Client: What surface does this nanobody cover on its target, a DUF4440 domain-containing protein from Bacillales?

Target: MTFHFNEAVNDVEDKQLEEHILLLEKQVMEYDYQKLSSLLAEDFREFGNSGTKYTKQDQLDSVINKNSPKHNNRFSVTEFKVNMLSPDVVLATYKTLRERDLKQSLRSSIWQNNGERWQMTFHQGTPTS

Starting nanobody: QVQLQESGGGLVQAGGSLRLSCATSTHLLPFYSVAWFRQAPGKEREFVAVLRGLSGKTDYANSVKNRFTISRDNAKNTVYLQMNSLKPEDTAVYYCAASVYGANLRNEDGFDNWGQGTQVTVSS

Computed backbone of the complex, before any changes:
């Protein structure tokens, strides 16, 4: 079985999926407990900009504590693109600008459709020079 | 935000049928789970039916199972509730609700987009 990356959205269904995944990414960035609990897979892992590893529980704990730096950040998203890795797995890639200090990062996420909903299984941020 | 607008309510005799519509403002309807809830006077809002967006699976409250059918028309961005064999206890304001989360879908807390409601009155 061979998977083909689609570097561009060519039809209505691919564009709709891209719009949906973008919506979900923005909801993850709200750092609301109920949204994170629903949108992050149980085996979620993140490699953050600082090189710190995070689990789903780490993200939920950070929302509860409100002292986490992530709680108060606002981001602008550009260059959002989705590539189908399989019918049930997508790669999202994009750039963020953190508004408080204008720091830019390249980001990637893996989303998986488990038959009931799309959940994020992996996220990585890479600071840009 | 997804806007939801219910229609199709009204007065019907017991044993009759009605079809409710929930028109949505989103072209992404297949990615949403959409549910119907109802609220009778003096009662809490209760679950009626849900259609899960990605799986297409449906689920129903026991009180309406085999009498009500939830369905979707993606071309019209609309979800329907076909209500057959109506009883006076089905009298309520019916609300549609939508969620992208896919969790807690028998509870109103699982939904963050709601319509304004449509009245269904079933006379004996």

Consultant: It covers a mostly helical patch and a neighboring loop. Numbering runs sequentially along each chain, not by an antibody scheme. All structures and binding effects here are computed estimates, untested by experiment.

Client: What does H27->G do in the binder's CDR1?

Consultant: It ranks far lower than the start. Glycine removes the side chain that hydrogen-bonds to target E19, and no reliable pose emerges. That bond may help anchor the loop.

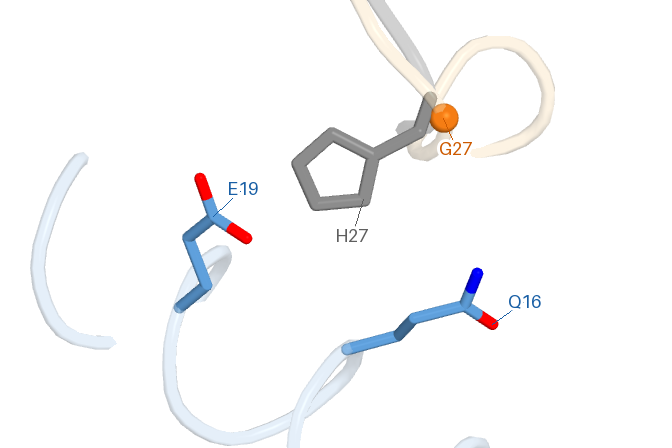
H27->G near target Q16 and E19, with old side chains gray, new ones orange and target residues blue. The close-ups each come from a single predicted structure, whose polar contacts are dashed; the text counts only contacts that most of the models share.

Client: And F31->H + Y32->N + S55->Q + V100->I?

Consultant: The calculation disfavors it. Binder F31 lies against target Q16, L17 and H20, Y32 against L23, and V100 against H20 and L24, while S55 grazes the target loop. Smaller, polar replacements for the aromatics may weaken packing, but the pose is uncertain and no edit is isolated.

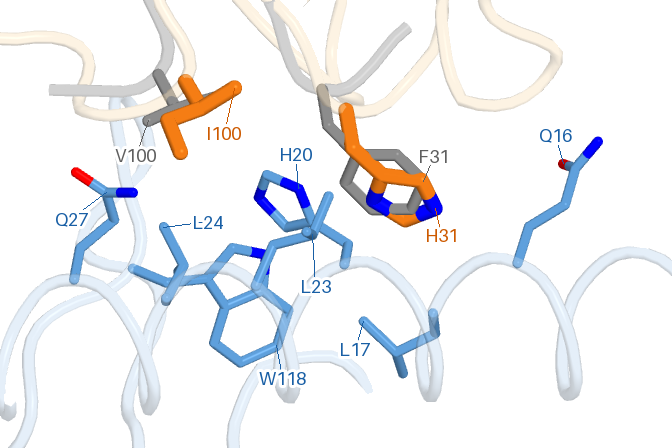
F31->H and V100->I near target Q16, L17, H20, L23, L24 and Q27.

Client: What about L54->F + G110->N?

Consultant: This ranks lower, without a dependable pose. In CDR2, L54 rests on target E116, R117 and W118, where a ring might fit poorly. G110 has no stable contact, though its edit could also contribute.

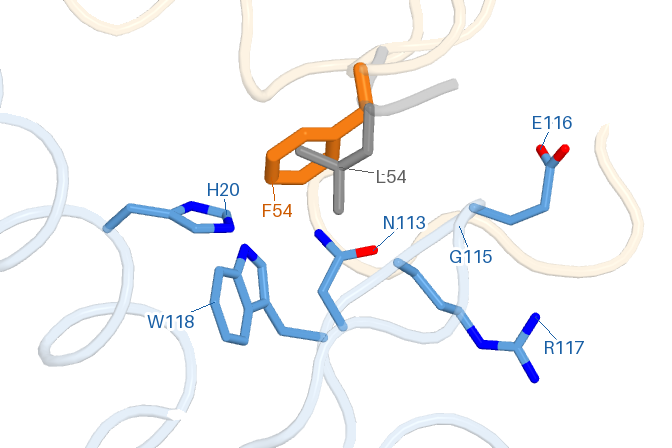
L54->F beside target E116, R117 and W118.

Client: How does V100->T fare in CDR3?

Consultant: It ranks higher and becomes the baseline. Threonine keeps valine's branched shape and its contact with target H20, and trades packing on L24 for a hydrogen bond to Q27, suggesting this spot suits a hydroxyl. Nearby, the binder's backbone loses bonds to target R117 and gains others to S38 and Q34.

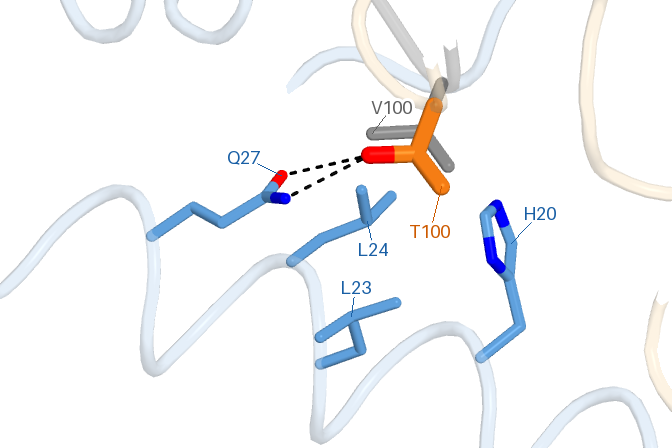
V100->T among target H20, L23, L24 and Q27.

Client: And F31->Y + L54->I + A103->D + G110->W?

Consultant: The calculation favors the set, and all four carry forward. Y31 keeps phenylalanine's contacts, while I54 retains only target E116. Where alanine scarcely reached, D103 hydrogen-bonds to target S38 and forms a salt bridge with R117. W110 adds packing on Q34 as binder residues 101 and 109 lose their contacts there. The charge pairing plausibly helps, but credit cannot be divided.

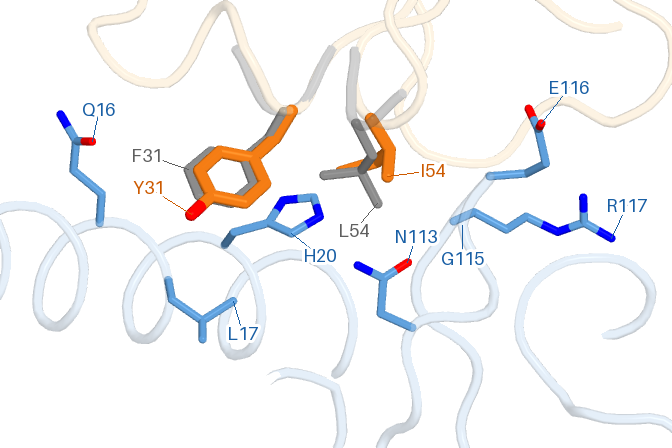
F31->Y and L54->I near target Q16, L17, H20, E116 and R117.

Client: What happens with T100->R + Y101->P + D103->F + D109->E?

Consultant: It ranks far below the baseline, with no trustworthy pose. The edits remove the groups bonding to target Q27 and R117 and the ring lying on K35 and L39. Proline may also distort the backbone that bonds to S38. Binder D109 only brushed Q34.

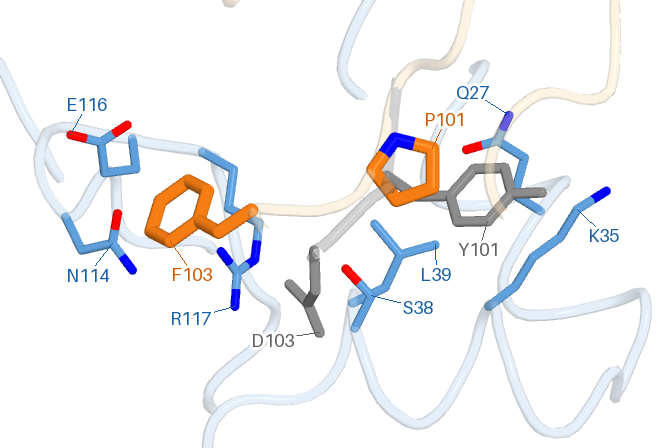
Y101->P and D103->F overlaid on the baseline pose near target K35, S38, L39 and R117.

Client: What about D109->N?

Consultant: This variant ranks higher and is the new baseline. The edit removes a negative charge with little change in shape. Both residues merely skim target Q34, so contacts do not explain the gain.

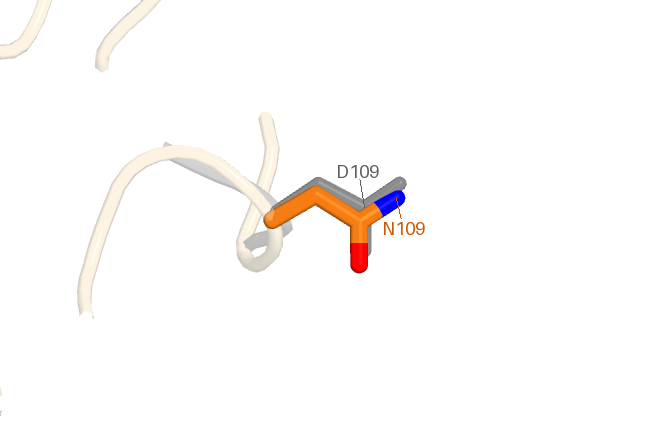
D109->N, with no target residue close enough to be drawn.

Client: And Y31->N + I54->H + K57->H + N109->R?

Consultant: It is strongly disfavored, and its placement is unresolved. It gives up the ring on target Q16, L17 and H20, the aliphatic group against E116 and R117, and binder K57's salt bridge to E116. Any of these could matter, as could the added charge at 109.

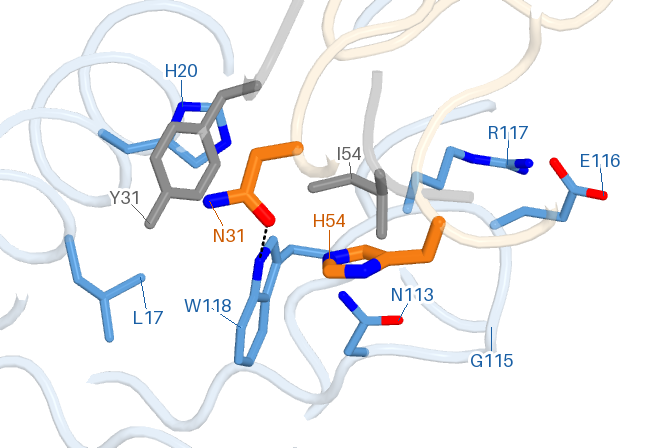
Y31->N and I54->H near target L17, H20, E116 and R117.

Client: How does W110->T compare?

Consultant: It ranks lower. Tryptophan spreads over target Q34 and S38, whereas threonine offers a hydrogen bond to Q34. Although binder Y101 picks up contact with S38, the broad ring seems more useful here.

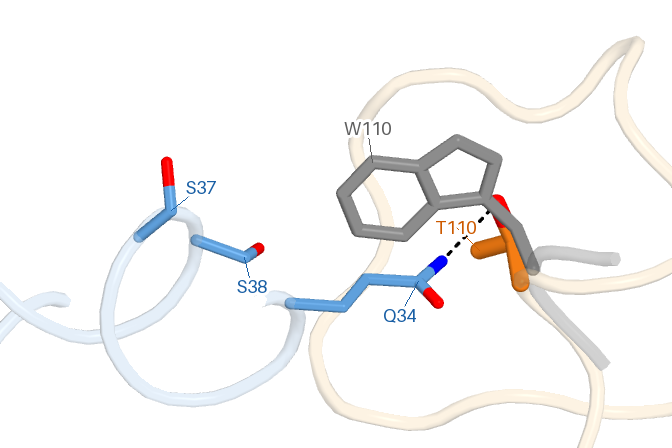
W110->T beside target Q34, S37 and S38.

Client: What does G102->A do?

Consultant: The calculation strongly disfavors it. Glycine hardly meets target S38, while alanine presses against R117. Binder T100 loses target L23, and Y101 loses L39 and its backbone bond to S38, though it now packs there. Even a methyl group apparently shifts CDR3.

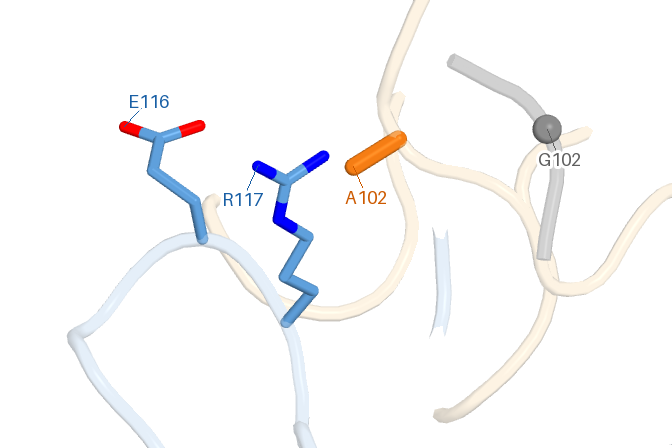
G102->A near target E116 and R117, with the old binder overlaid on the new pose.

Client: And G102->A + N107->D?

Consultant: That also ranks far below the baseline. Alanine again meets target R117, and the same contacts disappear. Binder residue 107 has no lasting contact in either form and offers no evident rescue.

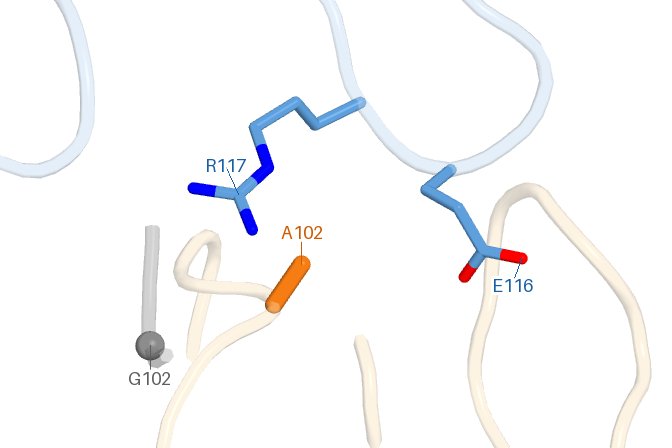
G102->A in the paired variant near target E116 and R117, with the old binder overlaid on the new pose.

Client: What about L28->I + D103->R?

Consultant: The pair ranks much lower and yields no convincing pose. Arginine replaces the salt-bridge partner of target R117 with a like charge, inviting repulsion. Isoleucine might separately disturb L28's packing on target Q16 and E19.

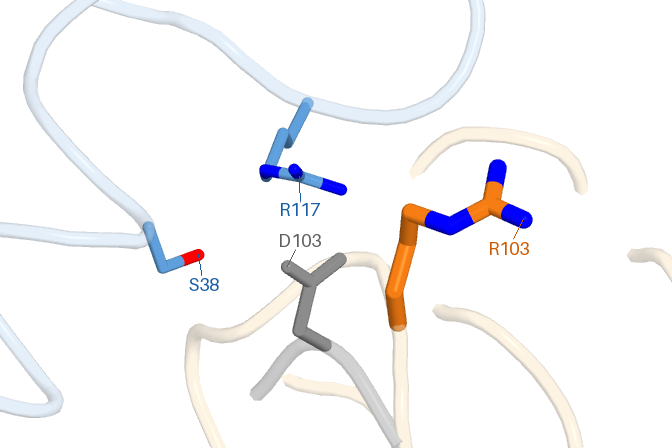
D103->R overlaid on the baseline pose beside target S38 and R117.

Client: And H27->L + N109->L?

Consultant: This is heavily disfavored, with no settled pose. Binder H27 bonds to target Q16 through its backbone and to E19 through its side chain. Leucine, like glycine, cannot supply the latter bond, although the edit at 109, at the fringe near target Q34, could contribute.

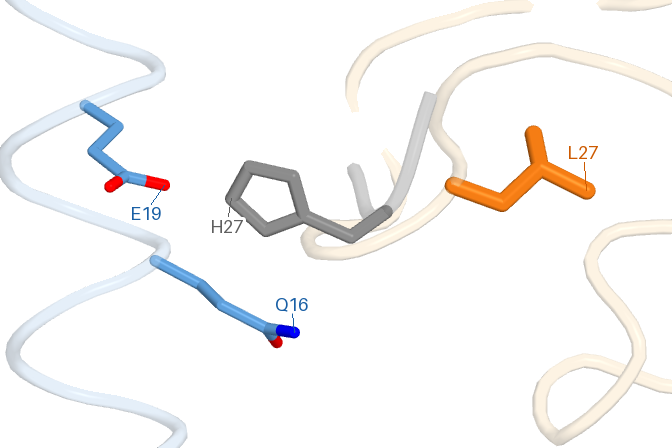
H27->L overlaid on the baseline pose beside target Q16 and E19.

Client: How does L28->F fare?

Consultant: Its rank falls far below the baseline's. Leucine nestles against target Q16 and E19, where a rigid ring may be too bulky, but there is no reliable pose to confirm that.

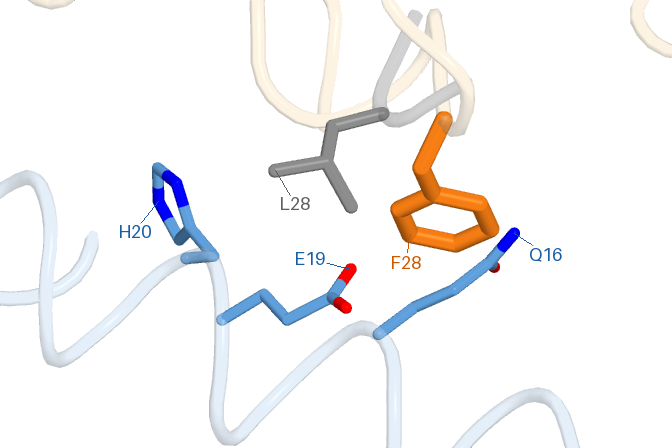
L28->F overlaid on the baseline pose near target Q16, E19 and H20.

Client: What about S33->D + Y101->F?

Consultant: It ranks higher, and both edits join the baseline. F101 keeps tyrosine's contacts with target K35, S38 and L39 and adds Q34, so the hydroxyl appears dispensable. Binder R52 gains a salt bridge to target E116, G102 a backbone bond to R117, and D103 a hydrogen bond to S38. Residue 33 makes no steady contact, but an indirect contribution remains possible.

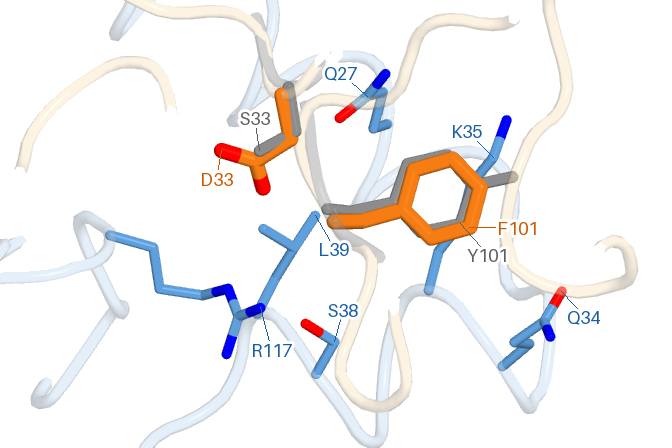
Y101->F and S33->D, with target Q27, Q34, K35, S38, L39 and R117.

Client: And Y32->R?

Consultant: It is disfavored by a wide margin. Tyrosine only grazes target L23, while arginine hydrogen-bonds to H20. Binder F101 gains packing on S38, but T100 loses H20 and D112 loses its salt bridge to target K35. The new bond seems to cost more than it brings.

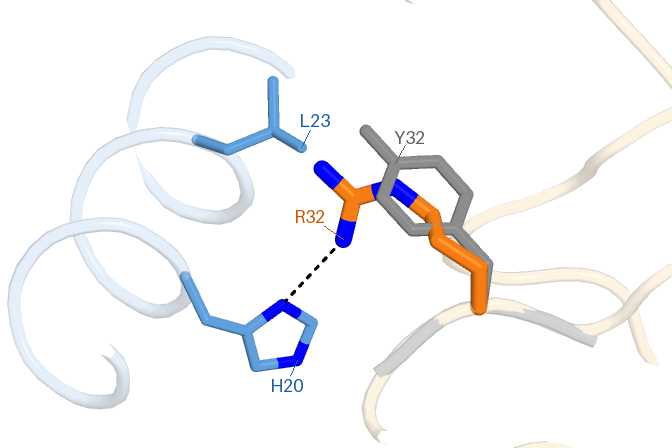
Y32->R near target H20 and L23.

Client: Which design ranks best overall?

Consultant: The one carrying F31->Y + S33->D + L54->I + V100->T + Y101->F + A103->D + D109->N + G110->W. It ranks far above the start, with a confidently predicted interface.

Final nanobody: QVQLQESGGGLVQAGGSLRLSCATSTHLLPYYDVAWFRQAPGKEREFVAVLRGISGKTDYANSVKNRFTISRDNAKNTVYLQMNSLKPEDTAVYYCAASTFGDNLRNENWFDNWGQGTQVTVSS

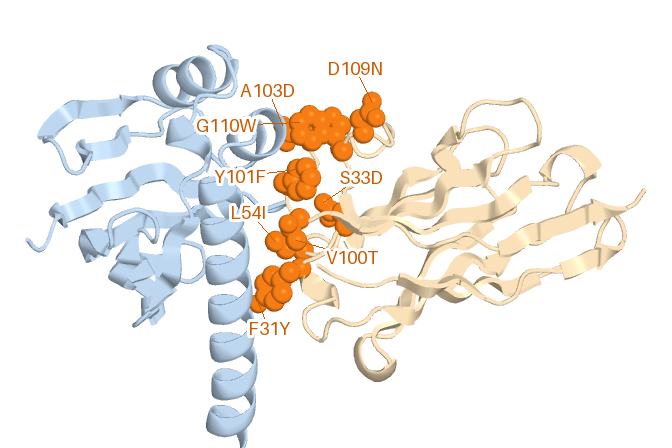
The final complex, with the target pale blue, the binder pale orange and changed side chains as orange spheres.

Client: What does this target want from a binder?

Consultant: Against target Q16 to H20, the predictions favor a hydrogen-bonding histidine at binder position 27, leucine at 28 and an aromatic at 31. In CDR3, they favor a small hydroxyl at 100 for target Q27, a ring at 101 over K35 and L39, glycine at 102, neutral asparagine at 109 and a broad ring at 110 against Q34.

The best model also pairs charges: binder R52 and K57 with target E116, beside aliphatic I54, then D103 with target R117 and D112 with target K35. Support for 31, 54, 101 and 103 comes only from combined edits.

The predictions argue against stripping the side chain at 27, adding bulk at 28 or 102, shrinking 110, or placing arginine at 32 and probably 103. They favor new contacts that leave the neighboring loop well seated.